Target, dynein light chain Tctex-type 1 from Alveolata: MDDEGENEFVTEQVQEIAKHAINSTLTNVTYTREKVNQWCQQIIDSCLKELSKLDKPFKYCVTCIIMQKNGAPLHTAATAFWDTKTDGLCCMQVGNDTMDCIVTIYAMQI

Starting antibody Fv: VH: DVQLQESGPSLVKPSQTLSLTCSVTGDIRRSNAWSWIRKFPGNRLEYMGYVLSSGSTKYNPSLKSRISITRDTSKNQYYLDLNSVTTEDTATYYCANGSLKYWGQGTLVTVSA VL: DIVLTQSPATLSVTPGNSVSLSCRASQSVDKYLHWYQQKSHESPRLLIKYATELLSGIPSRFSGSGSGTDFTLSINSVETEDFGMYFCQQDHSGPDTFGGGTKLEIK

Backbone model:
């Protein structure tokens, strides 16, 4: 039986999941227009699988943005009206030589 | 808590398709991924693959041309199909949740002529 | 595929003594290493997740340590109910893989 601390949102844990998912898909690849939609889906699926392994009582929403590095600035922000004691949000940005990837994970405790 | 139970035939002939069902009951809200694992004679475990509630799958590359994992979310059932079996596919087959915390009891499947 | 090598293959111990079981990965799995117990005629039981996190309901005599490639499961003061097979499993990279197991048996 889990106690209250084992069911809480832990930002660092979710950040590592997102970073791992991005790196598992994008390490050593170069921007390829025909593949980026597949990469977004792979990253999202990896995040959801890794989040399920936490066995915590959350519903998750995951978004993934991949942008080719071409000099344009990128800015993003996220927030939510949820239960600040139980719910959480993580935004993780990882880049390589040709791309930036931003994953946002929302967790709402159920 | 979550309860899982495997069902299907215990004997399959070589070259046929092994088909198993995992029935899931209990509080499934904590789990959104369902896995299949098998244990060979000699205590070697092999992770076969998973299906997400969305229907997305990922398979062990060693099985990718022969394996299919599907689901029926209305019945809370998850299915394993393994094509073109040989005697080397004789094993105890388990279903589990994504974290491998909750396991079914396992079902021995023997592949024999 | 990441190969997990468990040693020893068999460990004989008198109840009351302490033991350590080793799992070595062929490449770093960070802390994505999990430990299972399987007794005869039972399904595997998750003991420790993420190398060191003891699951609720598992006796405190069990503990895990390590990161990267070298991991240890320790059992302080082994009880008769602890005999059986122990497996490590990684889910860091590639397909999930399991170690070959350590059989813990009575001396």
């Amino acid at each position: 039986m889990d106690d209250e601390g084992e069911n809480e949102f832990v930002t660092e844990q979710v950040q590592e999941i997102a970073k791992h998912a991005i790196n598992s898909t994008l390490t050593n690849v170069t921007y390829t227009r025909e593949k980026v939609n597949q990469w977004c889906q792979q990253i999202i699926d990896s995040c959801l699988k890794e989040l399920s392994k936490l066995d915590k009582p959350f519903k998750y929403c995951v978004t993934c943005i991949i942008m080719q590095k071409n000099g344009a600035p990128l800015h993003t922000a996220a927030t939510a009206f949820w239960d600040t004691k139980t719910d959480g949000l993580c935004c993780m940005q990882v880049g390589n030589d040709t791309m930036d990837c931003i994953v946002t994970i929302y967790a709402m405790q159920i | 808590d979550v309860q899982l139970q495997e069902s299907g035939p215990s004997l399959v002939k070589p070259s046929q398709t092994l088909s198993l069902t995992c029935s899931v009951t209990g509080d499934i809200r904590r789990s959104n991924a369902w896995s299949w694992i098998r244990k060979f004679p000699g205590n070697r475990l092999e992770y076969m693959g998973y299906v997400l509630s969305s229907g997305s799958t990922k398979y062990n590359p060693s099985l990718k041309s022969r394996i299919s994992i599907t689901r029926d979310t209305s019945k809370n059932q998850y299915y394993l199909d393994l094509n073109s079996v040989t005697t080397e596919d004789t094993a105890t087959y388990y279903c589990a949740n994504g974290s491998l915390k909750y396991w079914g009891q396992g079902t021995l499947v023997t592949v024999s002529a | 595929d990441i190969v997990l090598t468990q040693s020893p293959a068999t460990l004989s111990v008198t109840p009351g003594n302490s033991v350590s079981l080793s799992c070595r990965a062929s490449q770093s799995v960070d802390k994505y290493l999990h430990w299972y117990q399987q007794k005869s005629h039972e399904s595997p039981r998750l003991l420790i997740k993420y190398a060191t996190e003891l699951l609720s309901g598992i006796p405190s005599r069990f503990s895990g340590s390590g990161s990267g490639t070298d991991f240890t499961l320790s059992i302080n003061s082994v009880e008769t109910e602890d005999f059986g097979m122990y497996f490590c499993q990684q889910d860091h990279s590639g397909p999930d893989t399991f170690g070959g197991g350590t059989k813990l048996e009575i001396k």

The site centres on the target's helical D45, L48, K49, S52 and K53 and the following loop, D55 to P57, with N7, H20 and I110 also in reach. Residues are numbered sequentially along each chain, not by an antibody scheme. All structures and binding effects here are computed, not measured. Each variant is built on and compared with the template, the best design so far.

## Heavy-chain 30 and 98, light-chain 32

What happens with heavy-chain R30->E and G98->Y plus light-chain Y32->P? Predicted affinity falls sharply, and no reliable bound structure emerges. R30 hydrogen-bonds to the target's N7 and D55 backbone, while G98 lies near target K49, S52 and K53. Glutamate might repel D55, tyrosine might crowd the helix, or proline might distort its loop.

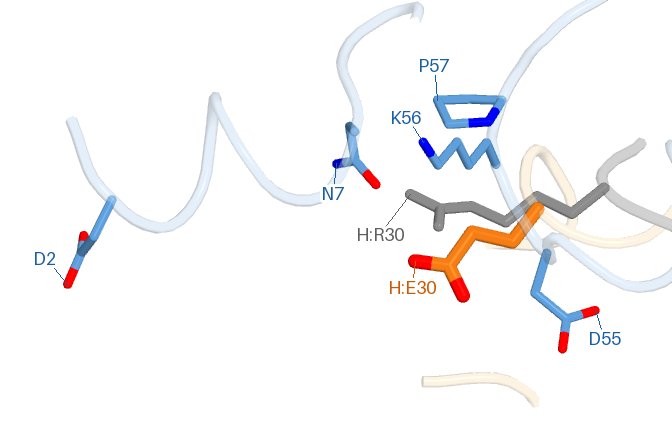
Heavy-chain R30->E near target N7, D55, K56 and P57, with the old side chain gray, the new orange and the target blue. Each close-up shows one of several predicted models, with close polar atoms joined by dashes; the text follows the consensus of the predictions, so the two can differ.

## Heavy-chain 33, 50 and 99

How do heavy-chain A33->T, Y50->Q and S99->N fare? They are predicted to weaken binding greatly. A33 and Y50 rest against target K49, and S99 touches K53 and hydrogen-bonds to D55. The new placement is uncertain, so either patch could be responsible.

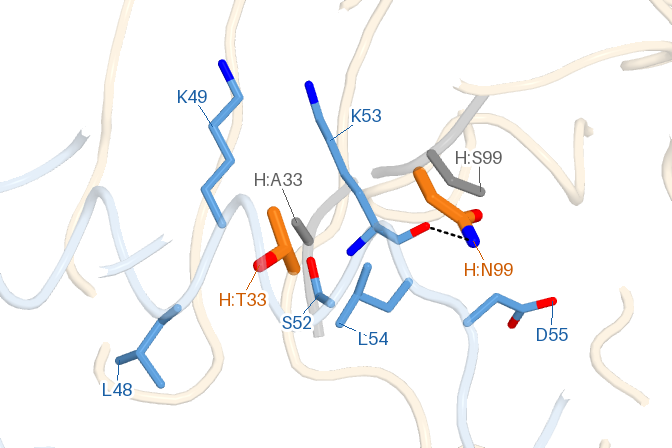
Heavy-chain S99->N and A33->T beside target K49, K53 and D55.

## Heavy-chain 35 and 50, light-chain 91

What about heavy-chain S35->A and Y50->L with light-chain D91->N? Predicted affinity drops steeply, leaving no dependable pose. Leucine removes the ring lying against target K49, and asparagine removes the charge pairing with target K53. Both losses could matter.

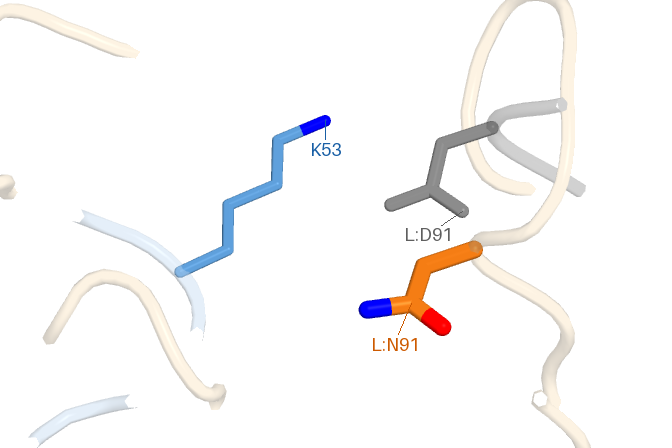
Light-chain D91->N next to target K53.

## Heavy-chain 100

Does heavy-chain L100->G, in CDR-H3, matter? Predicted affinity is about level, so L100 stays. Neither residue keeps contact with the target, yet the surroundings shift. Among other differences, heavy-chain N97 and S99 lose their hydrogen bonds to target D55, while heavy-chain K101 gains a salt bridge to it, perhaps compensating.

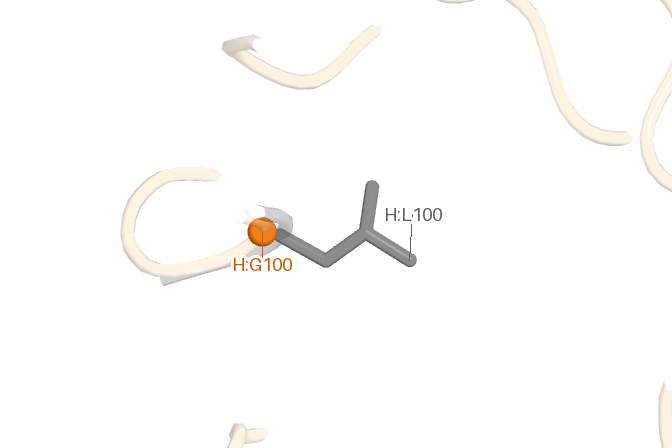
Heavy-chain L100->G, with no target residue close enough to draw.

## Light-chain 91

What does light-chain D91->Q, in CDR-L3, do alone? It is predicted to weaken binding severely, with no trustworthy complex. D91 sits near the like-charged target E50 but forms a salt bridge with target K53. Glutamine is neutral and longer, so that bridge, or aspartate's compact fit, probably outweighs the repulsion.

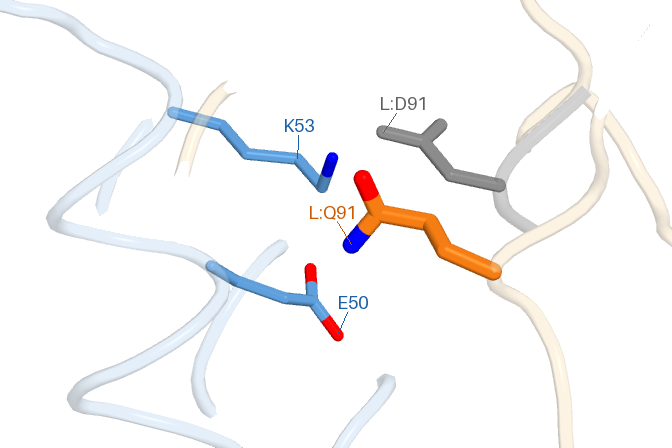
Light-chain D91->Q with target E50 and K53.

## Heavy-chain 28 and 32, light-chain 53

Where do heavy-chain I28->S and N32->G with light-chain E53->T lead? Predicted affinity rises, and this variant becomes the template. N32 grazes target L48 and S52, whereas glycine grazes only S52; the other positions make no lasting contact. The contacts do not explain the gain, though glycine may let CDR-H1 settle more comfortably.

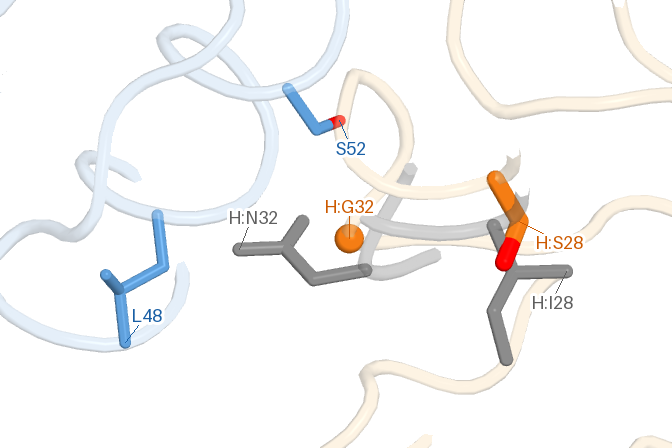
Heavy-chain N32->G and I28->S, with target L48 and S52.

## Heavy-chain 29 and 101, light-chain 91

How does light-chain D91->Q behave alongside heavy-chain R29->L and K101->Y? Predicted affinity falls a long way, and the pose is unresolved. In the template, R29 leans on target I110 and K101 brushes D55. Losing D91's bridge to target K53 may suffice, so little is learned about the other changes.

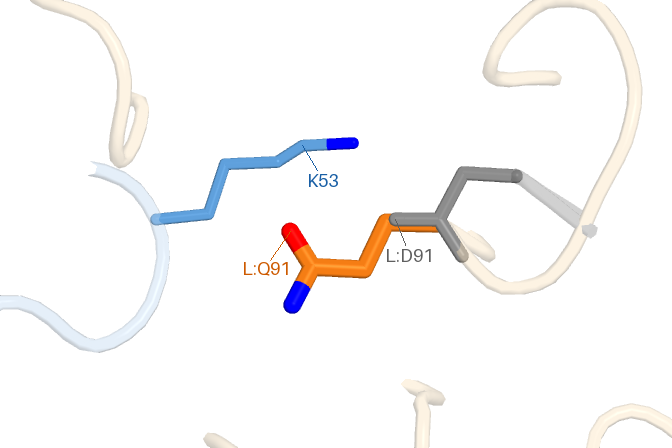
Light-chain D91->Q facing target K53.

## Light-chain 31, 32 and 91

What follows from light-chain K31->Y, Y32->F and D91->P? Binding is predicted to weaken greatly, without a credible bound arrangement. K31 and Y32 only skim target E16. The likelier cause is proline, which cannot pair with target K53 and constrains the backbone.

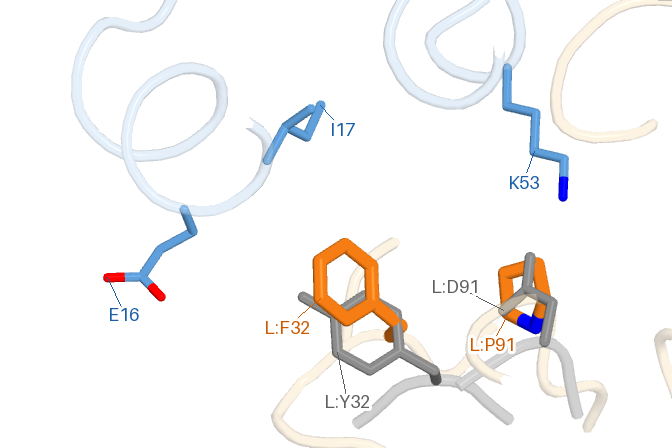
Light-chain D91->P and Y32->F near target E16, I17 and K53.

## Light-chain 32

What if light-chain Y32->N, in CDR-L1, is the only change? Predicted affinity holds steady, and the template keeps Y32. Asparagine gives up tyrosine's faint contact with target E16, suggesting that the ring contributes little.

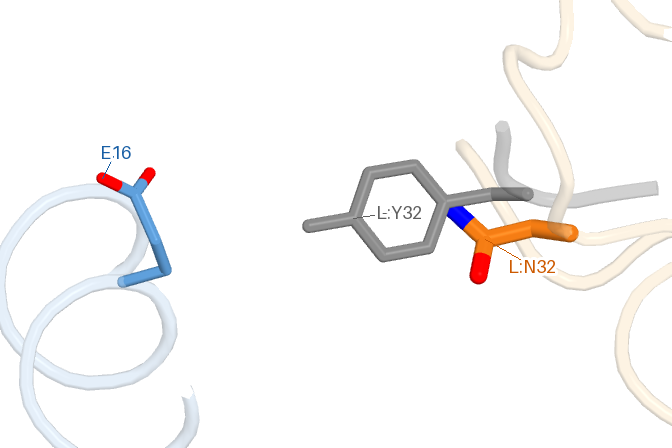
Light-chain Y32->N beside target E16.

## Heavy-chain 33 and 99, light-chain 32

And if light-chain Y32->N joins heavy-chain A33->S and S99->H? Predicted affinity plunges, with no convincing pose. Because Y32->N is tolerated alone, suspicion falls on the heavy chain. Serine adds polarity against the hydrocarbon stem of target K49, and histidine may be too bulky beside target K53 and D55.

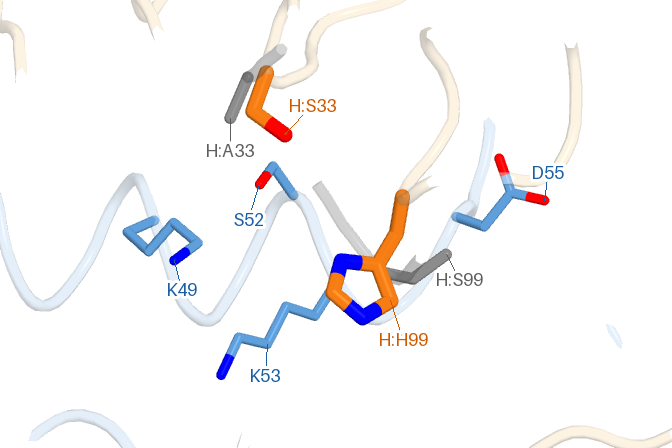
Heavy-chain S99->H and A33->S with target K49, S52, K53 and D55.

## Heavy-chain 54

What comes of heavy-chain S54->T, in CDR-H2? This change is predicted to strengthen binding and enters the template. Serine has no stable target contact, while threonine just reaches target L48. Its added methyl plausibly suits that nonpolar side chain.

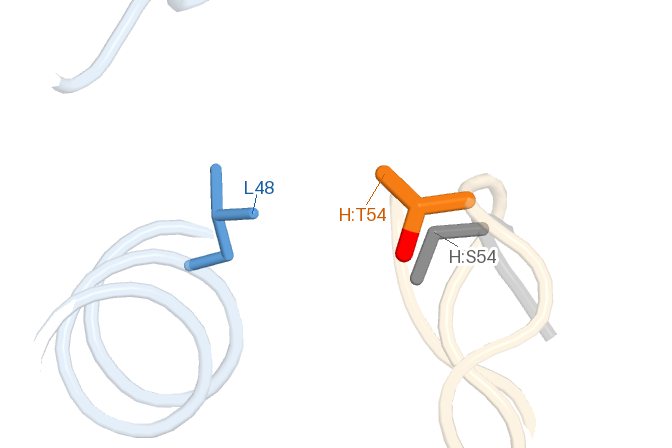
Heavy-chain S54->T near target L48.

## Heavy-chain 98 and 100, light-chain 93

How do heavy-chain G98->A and L100->G combine with light-chain S93->P? Predicted affinity hardly moves, and none is adopted here. Proline newly rests on target H20 and S24, while alanine, like glycine, only grazes the helix. Heavy-chain R29 and A33 gain backbone hydrogen bonds too, so added contacts need not bring a benefit.

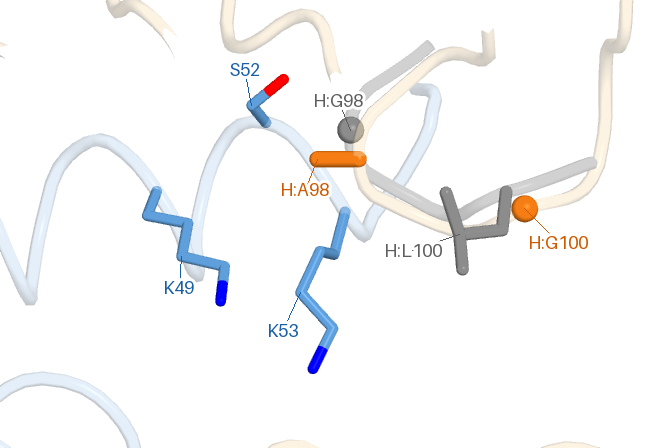
Heavy-chain G98->A and L100->G, with target K49, S52 and K53.

## Heavy-chain 53 and 98, light-chain 93

What if heavy-chain G98->A and light-chain S93->P come with heavy-chain S53->D instead? Predicted affinity rises, and all three join the template. A98 now fits against target S52 and K53, P93 meets H20, and heavy-chain R30 regains hydrogen bonds to N7 and the D55 backbone. Heavy-chain D53 makes no steady contact. It may help indirectly, or keeping L100 may let the other changes pay off.

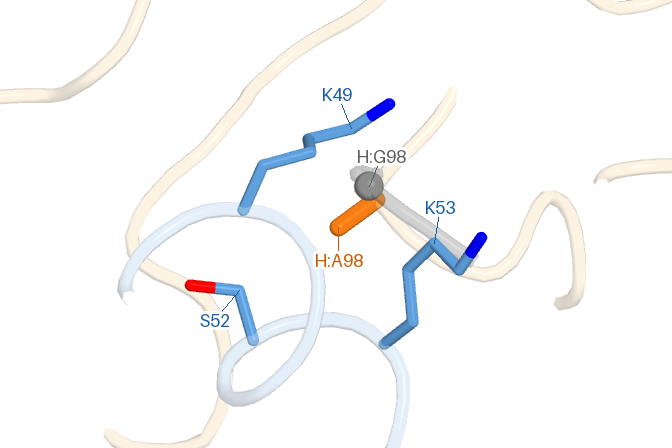
Heavy-chain G98->A against target K49, S52 and K53.

## Heavy-chain 50 and 99, light-chain 56

What is the effect of heavy-chain Y50->F and S99->T with light-chain S56->I? They are predicted to weaken binding and are dropped. Phenylalanine still covers target K49, and isoleucine merely brushes target D3. Threonine touches target K53 and D55 but lacks serine's hydrogen bond to D55, and heavy-chain N97 loses its own, a plausible cause.

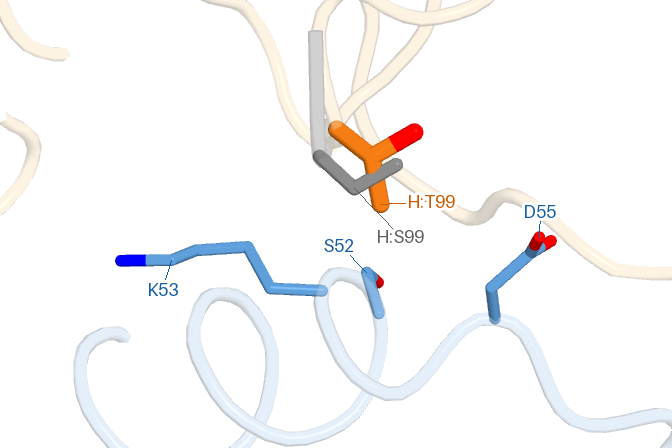
Heavy-chain S99->T beside target S52, K53 and D55.

## Heavy-chain 30

How does heavy-chain R30->I, in CDR-H1, compare? Predicted affinity is essentially unchanged, and R30 remains. Isoleucine keeps contact with target D55 but loses the hydrogen bonds and the packing against K56 and P57. Arginine's extensive contacts thus appear dispensable here.

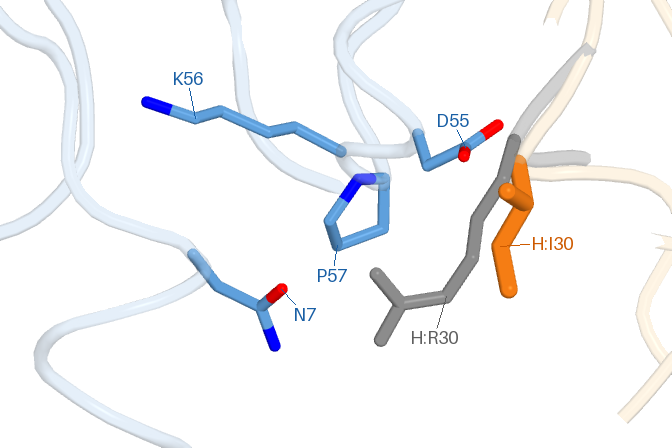
Heavy-chain R30->I with target N7, D55, K56 and P57.

## Heavy-chain 31, 33 and 50

What do heavy-chain S31->R, A33->K and Y50->S bring? Predicted affinity falls heavily, and the binder has no reliable placement. The changes put positive charge near target K49 and S52 and remove the ring against K49. Repulsion, crowding and lost packing could all contribute.

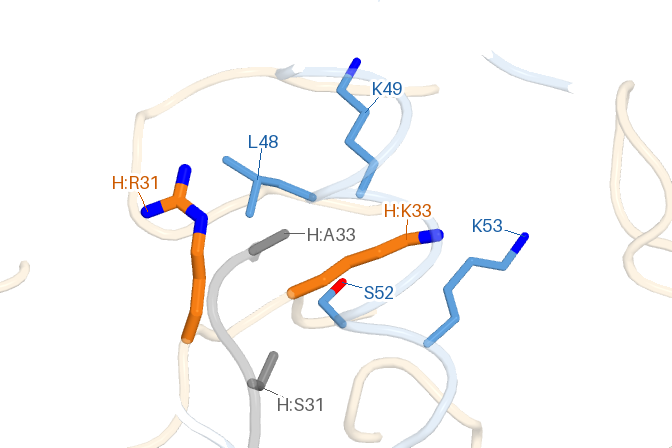
Heavy-chain A33->K and S31->R near target L48, K49, S52 and K53.

## What the target asks for

The best design carries heavy-chain I28->S, N32->G, S53->D, S54->T and G98->A with light-chain E53->T and S93->P. Its interface is confidently modelled, and its predicted affinity is far above the start's.

Its sequence: VH: DVQLQESGPSLVKPSQTLSLTCSVTGDSRRSGAWSWIRKFPGNRLEYMGYVLDTGSTKYNPSLKSRISITRDTSKNQYYLDLNSVTTEDTATYYCANASLKYWGQGTLVTVSA VL: DIVLTQSPATLSVTPGNSVSLSCRASQSVDKYLHWYQQKSHESPRLLIKYATTLLSGIPSRFSGSGSGTDFTLSINSVETEDFGMYFCQQDHPGPDTFGGGTKLEIK

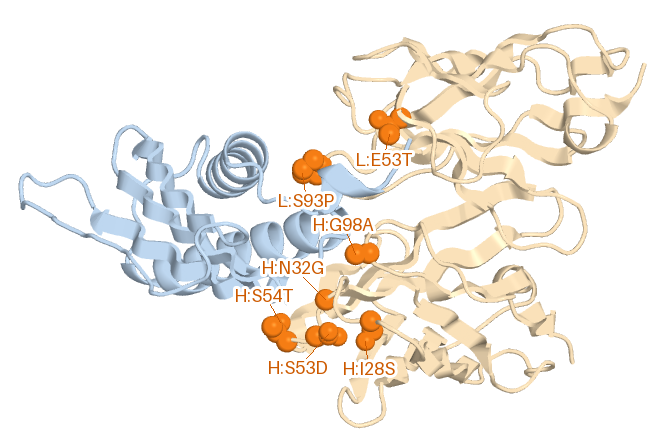
The final complex, target pale blue and binder pale orange, with side chains that differ from the start as orange spheres.

The predictions favor aspartate at light-chain 91, paired with target K53; every variant replacing it fares far worse. They favor small heavy-chain A33 and aromatic Y50 against target K49, and heavy-chain N97 and S99 hydrogen-bonding to D55, although changes at 33, 50 and 99 are only tested in combinations.

Along the helix, the favored design keeps side chains compact: heavy-chain G32 bonds through its backbone to target S52, A98 meets S52 and K53, and T54 lies near L48. Heavy-chain L52 covers target D45, L48 and K49, and heavy-chain S56 hydrogen-bonds to D45. Further out, light-chain P93 meets target H20 and light-chain K49 pairs with target E6.

Heavy-chain 30 and 100 and light-chain 32 each tolerate a replacement. The predictions argue against neutralizing light-chain D91 and, less certainly, against crowding heavy-chain 33, 98 or 99 or removing the ring at heavy-chain 50.